A binder for this site has to satisfy two kinds of chemistry at once. The target, a DUF4926 domain-containing protein from Bacteria, offers acidic side chains at Asp30, Glu44 and Asp51, close to nonpolar or aromatic ones at Ile29, Phe46, Val55 and Tyr6. Between them lie polar residues such as Ser42 and Thr57, and a loop around Gly50 whose exposed backbone can also form hydrogen bonds. Positive charge, greasy surface and close backbone contact must therefore all fit into one small interface.

The binder was a nanobody, and both chains are numbered sequentially from their first residue. All complexes were modelled and all judgments of binding computed from those models; nothing was measured. Each mutant was compared with the parent, meaning the best design up to that point.

Target sequence: MKFKLYQEVVLLSDILEKNLKKGDIATVIDFHPSKHTADGYSLEVFNALGDTIAVLTLPESGIDELKESEVLSIRVLENI

Starting nanobody sequence: QVQLQESGGGLVQAGGSLRLSCAASRSDVRILEANWYRQPPGMQRELVATIKGAGRTNYADSVKGRFTISRDRARNTVYLQMNSLKPEDTGVYYCNAKVFYRDTGDTRNYWGQGTQVTVSS

Predicted starting complex, target first:
Amino acid sequence: MKFKLYQEVVLLSDILEKNLKKGDIATVIDFHPSKHTADGYSLEVFNALGDTIAVLTLPESGIDELKESEVLSIRVLENI
Amino acid sequence: QVQLQESGGGLVQAGGSLRLSCAASRSDVRILEANWYRQPPGMQRELVATIKGAGRTNYADSVKGRFTISRDRARNTVYLQMNSLKPEDTGVYYCNAKVFYRDTGDTRNYWGQGTQVTVSS
Repeated sequence: MKFKLYQEVVLLSDILEKNLKKGDIATVIDFHPSKHTADGYSLEVFNALGDTIAVLTLPESGIDELKESEVLSIRVLENI
Repeated sequence: QVQLQESGGGLVQAGGSLRLSCAASRSDVRILEANWYRQPPGMQRELVATIKGAGRTNYADSVKGRFTISRDRARNTVYLQMNSLKPEDTGVYYCNAKVFYRDTGDTRNYWGQGTQVTVSS
């Protein structure tokens, strides 16, 4: 598996139905190997206080590792 | 249905310790976050400890410094370590957990059935 369990990753696209955007940080909480398609990862997204605000599954191509060249910043969640 | 099973309760003398466990034994779910509640005799259920998805913990003032909530993701289990027990800690302890379903990613909250803790003086 390319990403380890409980590793932090970055979303590569918006997930509008979950109010998530490209650049949001997630934690890998499960792995779904596939023989015929890309592997999948279940992800947990937290707010700044550590509450879980979303759980979702994306293909490997939908996430990437954090890089030394990147600085984290705050994105304010929109009201419902 | 997911079943949360508490264990580790019992009778203990004041000053003693107990460790409660709350397990989700199905392989198709994972515990994300959890709470321990207790219901003292003749009283309403009250929150004792919380562990959030990211691992941050919170405690009721009455147990702070004596109780520790933790989780073991590999065993799909949440614990409550209870030290320096007092008679007022007597009650039925309930696990409440948010789980996610591995195949769908859906989340849902469940309660355990409770485990009795009795602290004698």

In the starting model, the binder's second loop (CDR2) lay along the target's Gly50 loop. Its third loop (CDR3) placed Phe100 against the target's Ile29, Asp30 and Val55, and paired Arg102 with the target's Asp30.

The first mutant was K52Y/A54Q/T107I. In the parent, the binder's Lys52 formed a salt bridge with the target's Asp51, Ala54 sat against Phe46 and Gly50 while sharing a backbone hydrogen bond with Gly50, and Thr107 in CDR3 touched Val55. The mutant ranked worse, so the starting design remained the parent. Gln54 and Ile107 kept the old contacts, but Tyr52 only grazed the target's loop. Loss of the lysine's charge beside an aspartate probably hurt, even though the binder's Arg56 now paired with Asp51.

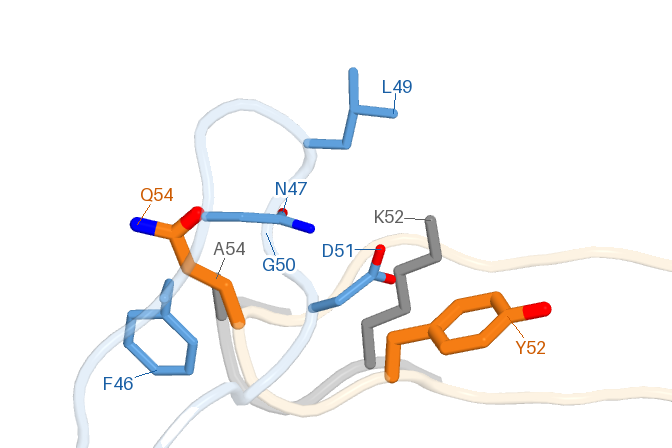
Swaps A54Q and K52Y near the target's Phe46, Asn47, Leu49, Gly50 and Asp51, with old side chains gray, new ones orange and target residues blue. In every panel, a dashed line is a polar contact in that particular model; the text counts only contacts that most of the models share.

The next mutant, E33K/K98L, changed one residue in the first loop (CDR1) and one in CDR3. The binder's Glu33 had made only slight contact with the target's Thr52, and Lys98 had no steady contact. The pair was predicted to improve binding and became the new parent. Lys33 formed a salt bridge with the target's Asp51, a sensible match of opposite charges, while the binder's Leu32 settled against Glu44. Leu98 still had no steady partner, and the two swaps were not separated. There was a cost: Lys52 lost its salt bridge and Arg56 its hydrogen bond to the backbone of Leu49.

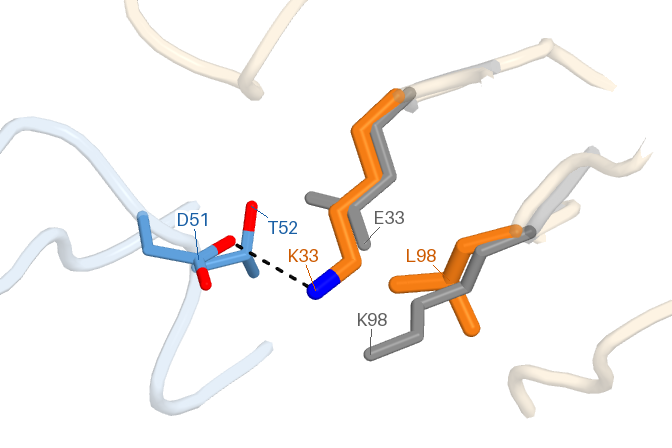
Swaps E33K and K98L beside the target's Asp51 and Thr52.

F100Y came next, alone. The parent's Phe100 lay in CDR3 against the target's Ile29, Ser42 and Val55, and the swap added a single hydroxyl to that ring. Computed binding went down, and the parent stayed. Tyr100 did gain hydrogen bonds to the target's Asp30 and Ser42. Elsewhere, however, the binder's Lys33 lost its salt bridge with Asp51 and Ala54 its backbone bond with Gly50, losses that may have outweighed the gain. Lys52 recovered its own salt bridge with Asp51.

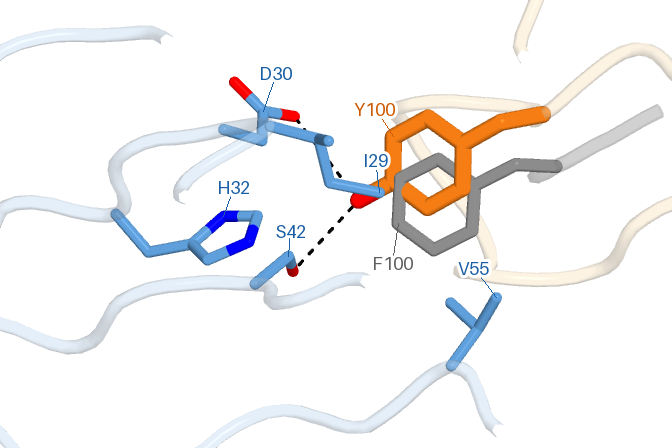
Swap F100Y among the target's Ile29, Asp30, His32, Ser42 and Val55.

The same swap then returned in company, as R56G/F100Y/Y101L. In the parent, the binder's Arg56 rested against the target's Leu49 and hydrogen-bonded to the backbone of Ala48; Phe100 sat as before, and Tyr101 had no steady contact. This mutant was predicted to bind more tightly, and it became the parent. Tyr100 again hydrogen-bonded to the target's Asp30 and Ser42, this time with the Lys33 salt bridge intact. Gly56 and Leu101 touched nothing steadily, while Lys52 took up a bond to the backbone of Leu49 and Arg102 one to that of Phe31. Since F100Y alone had ranked worse, the gain depended on one or both of its companions, though the contacts do not show which.

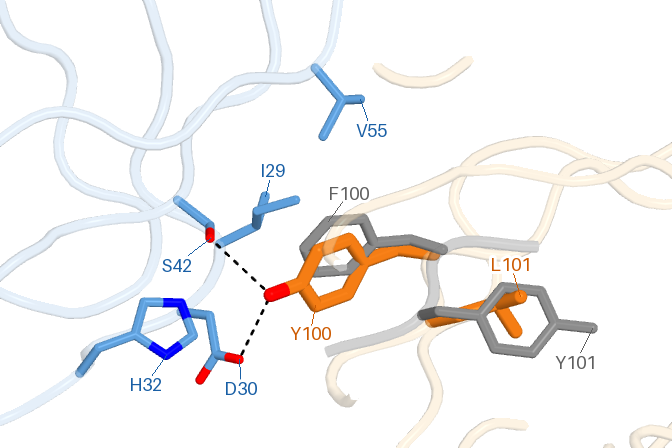
Swaps F100Y and Y101L near the target's Ile29, Asp30, His32, Ser42 and Val55.

R30V tested a single CDR1 position. The binder's Arg30 hydrogen-bonded to the target's Tyr6 and to the backbone of Ile29. The swap was predicted to impair binding, and the parent was kept. Val30 had no steady contact at all. The likely reason is simple: valine's side chain is shorter and cannot form hydrogen bonds.

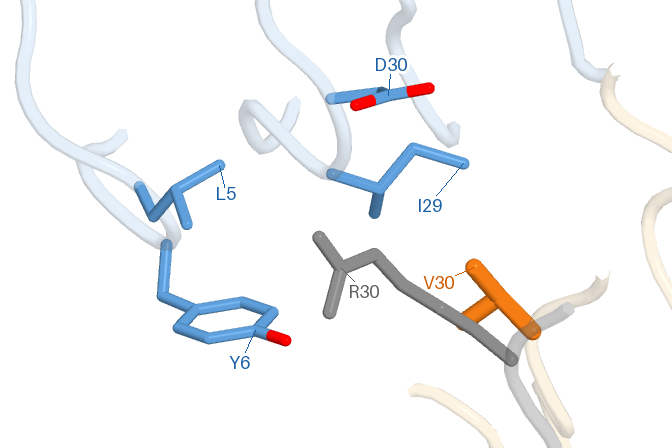
Swap R30V near the target's Leu5, Tyr6, Ile29 and Asp30.

K52R/L98G/Y100D altered three contact residues together. The binder's Lys52 bonded to the backbone of the target's Leu49 and lay against Gly50 and Asp51, Leu98 now touched Thr52, and Tyr100 held its place among Ile29, Asp30, Ser42 and Val55. The mutant ranked worse and was not carried forward. The binder shifted on the target: Arg52 kept only its backbone bond, Gly98 lost contact and Asp100 touched only Val55. The salt bridge from Lys33 also disappeared. Replacing an aromatic ring with an acid, close to the target's own Asp30, was probably unhelpful, but the three swaps cannot be told apart.

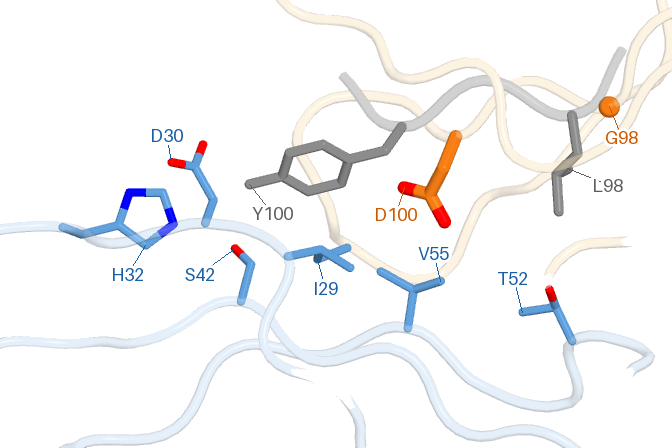
Swaps Y100D and L98G near the target's Ile29, Asp30, His32, Ser42, Thr52 and Val55.

In R30I/L32R/T107D, the binder's Arg30 gave up its bonds to the target's Tyr6 and the Ile29 backbone, Leu32 its contact with Glu44, and Thr107 its contact with Val55. Computed binding went down sharply, leaving the parent in place. The model did not settle on a reliable complex, so no new contacts can be read from it. Ile30 could not have replaced the arginine's hydrogen bonds, which may be part of the reason.

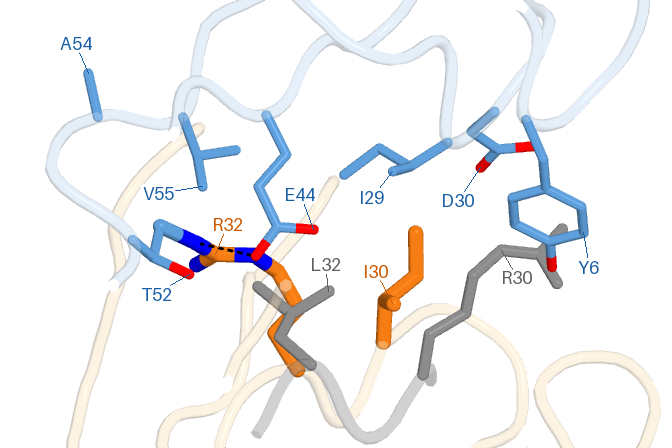
Swaps L32R and R30I near the target's Tyr6, Ile29, Asp30, Glu44, Thr52, Ala54 and Val55.

K33E/Y100F reversed two earlier changes. The parent's Lys33 held the salt bridge with the target's Asp51, and Tyr100 held hydrogen bonds to Asp30 and Ser42. The mutant was predicted to diminish binding, and the parent stood. Glu33 now faced Asp51 with a like charge, and Phe100 kept its ring contacts but lost the hydrogen bonds. Repulsion between the two acids is a plausible cause, with the missing hydroxyl perhaps contributing. A new salt bridge between the binder's Lys52 and Asp51 did not make up the difference.

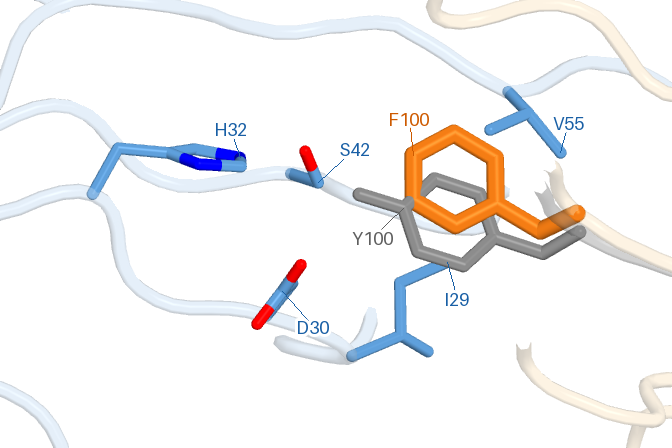
Swap Y100F among the target's Ile29, Asp30, His32, Ser42 and Val55.

G105L gave a side chain to a CDR3 glycine that had only brushed the target's Val55. This mutant ranked better and became the parent. Leu105 lay against the target's Thr57, and no other contact changed. Because the swap was made alone, the predicted gain belongs to it, most likely through added nonpolar contact.

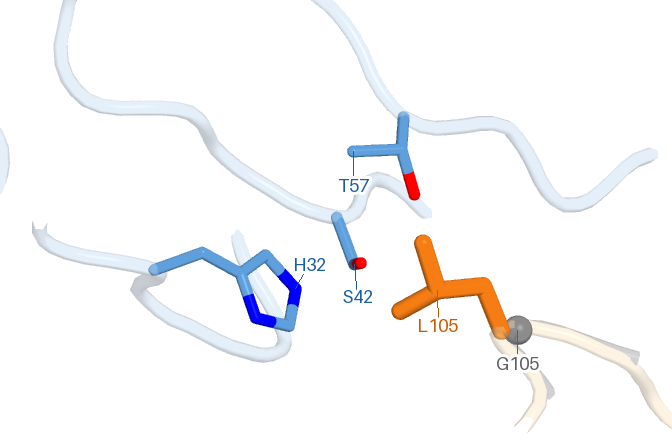
Swap G105L near the target's His32, Ser42 and Thr57.

G53N/T107I returned to CDR2 and the far end of CDR3. The binder's Gly53 shared a backbone hydrogen bond with the target's Gly50, and Thr107 touched Val55. The mutant was predicted to bind far more weakly, so the parent was retained. No trustworthy arrangement emerged. Asparagine is bulkier than glycine and may have disturbed the close backbone contact, but T107I was present too.

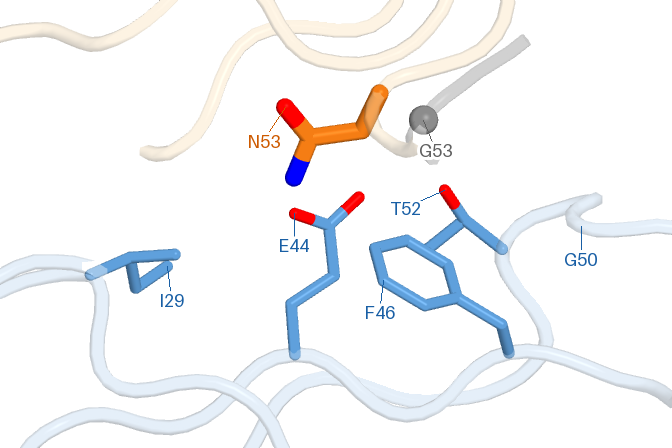
Swap G53N, laid onto the earlier design's pose, near the target's Ile29, Glu44, Phe46, Gly50 and Thr52.

G53T/A54I enlarged two neighboring CDR2 residues. Both had backbone hydrogen bonds with the target's Gly50, and Ala54 also sat against Phe46. Computed binding fell a long way, and the parent was unchanged. The new side chains were hardly idle: Thr53 hydrogen-bonded to the target's Glu44 and touched Tyr6 and Phe46, while Ile54 reached Tyr6 and Thr27. Yet both backbone bonds to Gly50 were gone. The added bulk probably forced this exchange, which the predictions counted as a poor one.

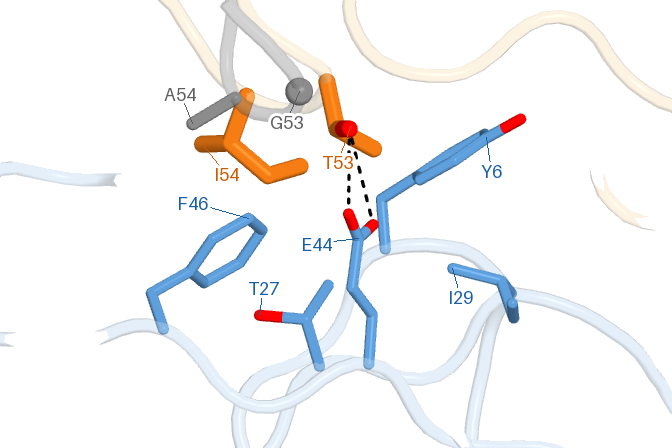
Swaps G53T and A54I near the target's Tyr6, Thr27, Ile29, Glu44 and Phe46, with the old binder laid onto the new pose.

R102K/L105E paired a conservative swap with a drastic one. The binder's Arg102 formed a salt bridge with the target's Asp30, and Leu105 lay against Thr57. The mutant ranked far worse, and the parent held. On paper little was lost: Lys102 kept the salt bridge and also touched His32, and Glu105 contacted His32 and Thr57, with a hydrogen bond to the latter. The contacts do not explain so large a drop.

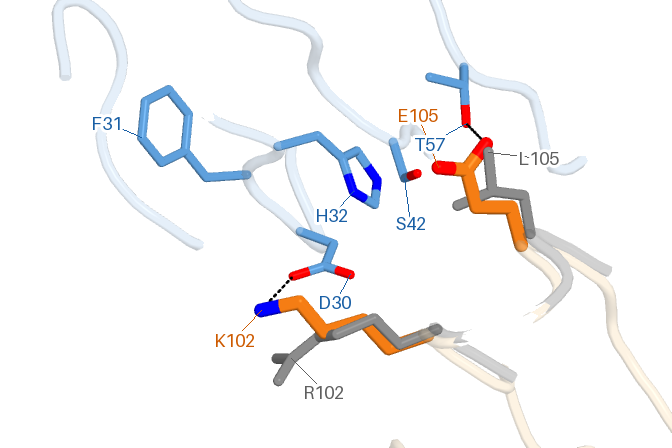
Swaps R102K and L105E near the target's Asp30, Phe31, His32, Ser42 and Thr57.

L32S/L98G/R102D removed two leucines and reversed a charge. The binder's Leu32 had rested on the target's Glu44, Leu98 on Thr52, and Arg102 had paired with Asp30. The trio was predicted to impair binding severely and was not adopted. The binder moved: Ser32 and Asp102 made only faint contacts, Gly98 made none, and Arg30 lost its bonds to Tyr6 and Ile29. New salt bridges, from Lys52 to Asp51 and from Arg73 to Glu44, did not compensate. An acid in place of the arginine near Asp30 is the clearest mismatch, though its share of the loss is unknown.

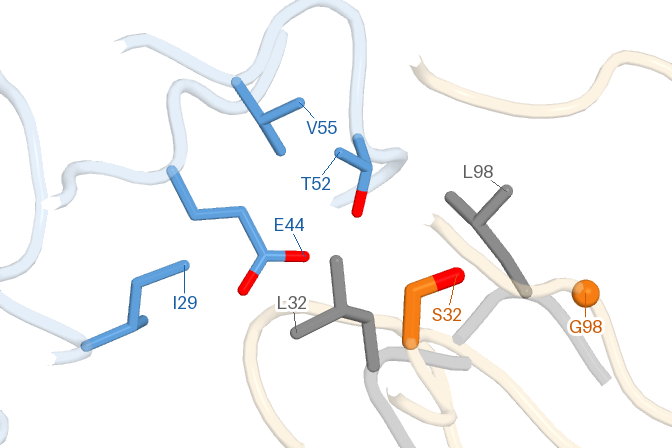
Swaps L32S and L98G near the target's Ile29, Glu44, Thr52 and Val55.

L32F/G53K/L105I touched all three binding loops. Leu32 met the target's Glu44, Gly53 shared its backbone bond with Gly50, and Leu105 lay against Thr57. The mutant was predicted to bind much more weakly, and the parent remained. The modelled complex was too uncertain to interpret. Lysine is far larger than glycine, so crowding at position 53 is possible, but nothing here isolates it.

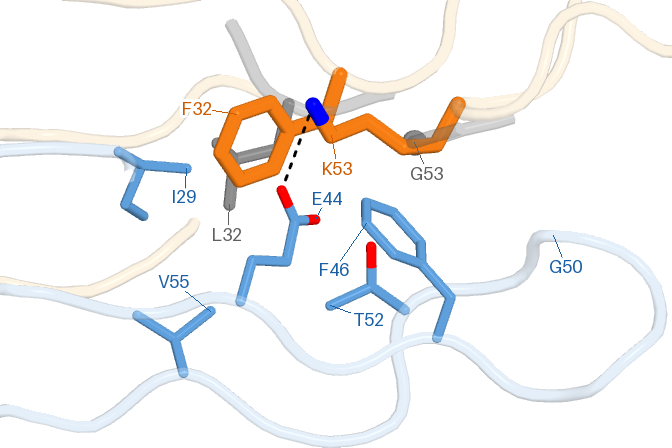
Swaps G53K and L32F near the target's Ile29, Glu44, Phe46, Gly50, Thr52 and Val55.

L32Y then examined CDR1 position 32 by itself, replacing the leucine that rested on the target's Glu44. It ranked far worse, and the parent was kept. Again the complex could not be placed with confidence. This drop does belong to one swap, and the size of the tyrosine ring may be to blame.

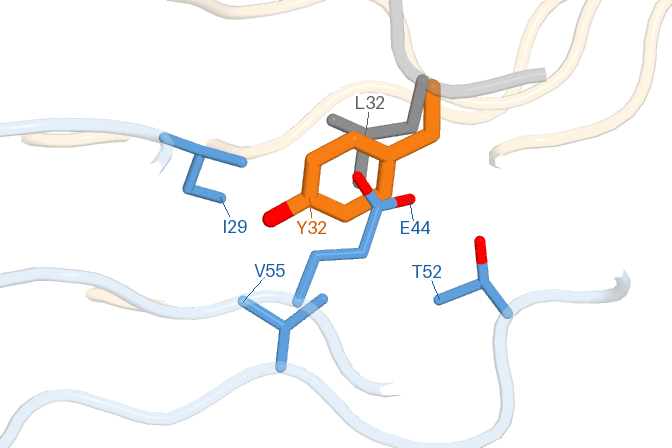
Swap L32Y near the target's Ile29, Glu44, Thr52 and Val55.

K33L/R102G/L105Y removed two positive charges and enlarged a third residue. The binder's Lys33 and Arg102 had formed salt bridges with the target's Asp51 and Asp30, and Leu105 had touched Thr57. Computed binding went down, so the parent stayed. The binder shifted, with Tyr105 reaching Gly40, Thr57, Leu58 and Pro59 and hydrogen-bonding to the backbone of Ala38. Leu33 moved to Val55, and Gly102 touched nothing steadily. Even these broad new contacts did not offset the rest, perhaps because both salt bridges were lost.

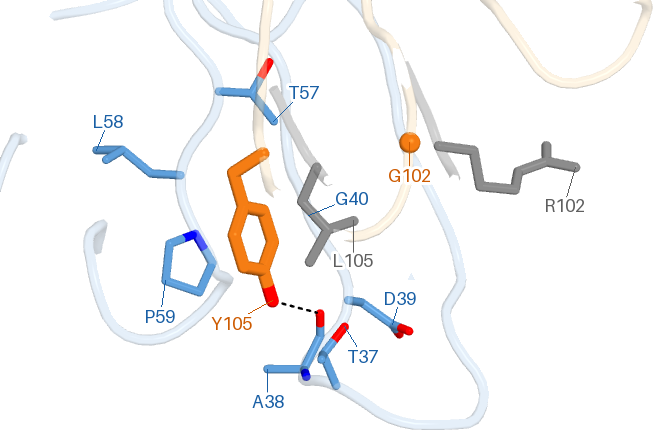
Swaps L105Y and R102G near the target's Thr37, Ala38, Asp39, Gly40, Thr57, Leu58 and Pro59, with the old binder laid onto the new pose.

K33D/A54G changed the lysine paired with the target's Asp51 and the alanine seated against Phe46 and Gly50. The mutant was predicted to bind more weakly, and the parent was retained. Asp33 hydrogen-bonded to the target's Thr52 but lay near Glu44, acid beside acid. Gly54 kept its backbone bond with Gly50 but lost the side-chain contact. The reversed charge is a likely contributor, even with Lys52 now paired with Asp51.

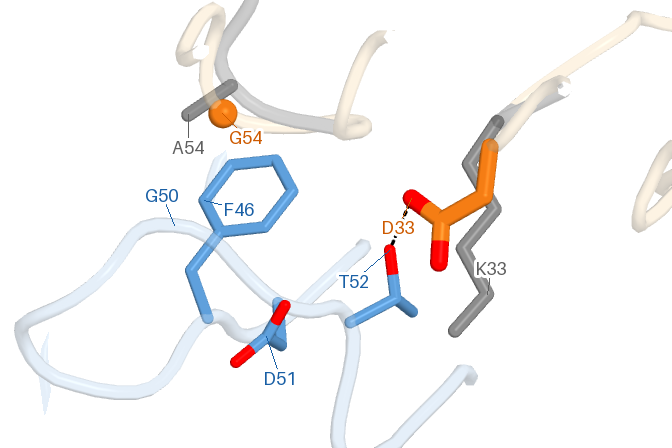
Swaps A54G and K33D near the target's Phe46, Gly50, Asp51 and Thr52.

L32I/K33I/Y100I put isoleucine at three contact positions. Leu32 rested on the target's Glu44, Lys33 paired with Asp51, and Tyr100 touched Ile29, Asp30, Ser42 and Val55, with hydrogen bonds to Asp30, His32 and Ser42. Computed binding dropped steeply, and the parent was not replaced. No dependable complex formed in the model. Isoleucine can supply neither the lysine's charge nor the tyrosine's hydrogen bonds, which plausibly accounts for part of the fall.

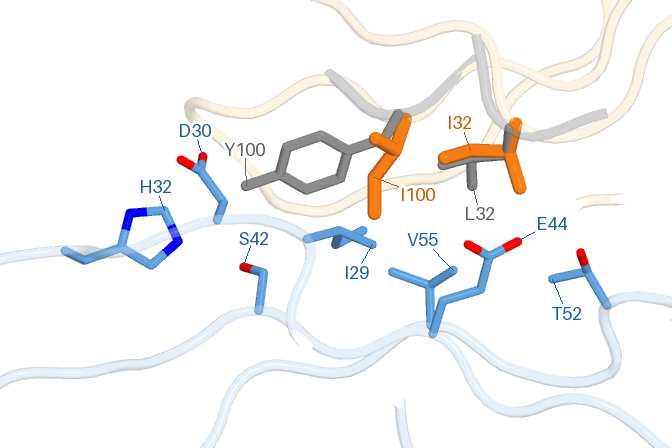
Swaps Y100I and L32I, laid onto the earlier design's pose, near the target's Ile29, Asp30, His32, Ser42, Glu44, Thr52 and Val55.

The best design overall was therefore the G105L mutant, which also carried E33K, K98L, R56G, F100Y and Y101L. It ranked far better than the starting nanobody, and its modelled interface was confident.

Final nanobody sequence: QVQLQESGGGLVQAGGSLRLSCAASRSDVRILKANWYRQPPGMQRELVATIKGAGGTNYADSVKGRFTISRDRARNTVYLQMNSLKPEDTGVYYCNALVYLRDTLDTRNYWGQGTQVTVSS

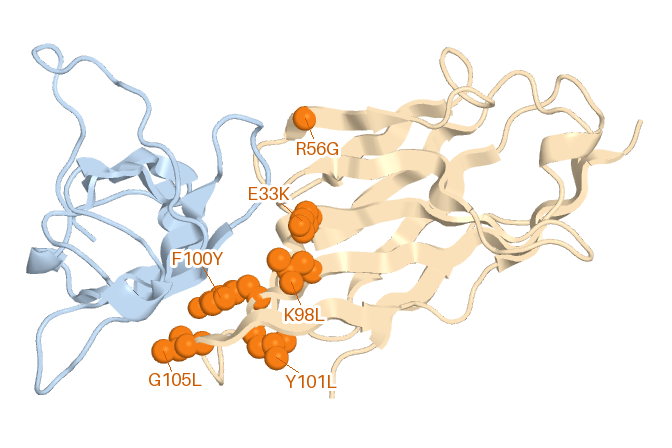
The whole final complex, with the target pale blue, the binder pale orange and the side chains that differ from the start shown as orange spheres.

Taken together, the predictions favored a binder that answers this target's acids with positive charge. Lys33 faced the target's Asp51, and no replacement tried there (Glu, Asp, Leu or Ile) ranked better, though each came with other swaps. Arg102 faced Asp30; Gly, Asp and even Lys accompanied losses, so charge alone may not be enough. Arg30 has firmer support, because R30V alone was predicted to impair binding. Lys52 also belongs to this group, although its swaps were never isolated.

CDR2 appeared to need small residues where it meets the target's Gly50. Every larger side chain at position 53 came with a large predicted loss, and Ala54 was never bettered by Gln, Ile or Gly, always with other swaps present.

Among the nonpolar contacts, Leu105 had the clearest support as a gain, while Leu32 was sensitive: Tyr alone was strongly disfavored, and Ser, Arg, Phe and Ile fared no better in combinations. Leu98 was favored only alongside other swaps. Tyr100 suited the mixed surface around Ile29, Asp30, Ser42 and Val55, but its value depended on its neighbors, since F100Y alone had ranked worse. Thr107 kept its contact with Val55, and its replacements were never tested alone.

The predictions therefore advise against placing acids near the target's Asp30, Glu44 and Asp51, adding bulk against the Gly50 loop, or trading established contacts for new ones merely because the new ones are numerous.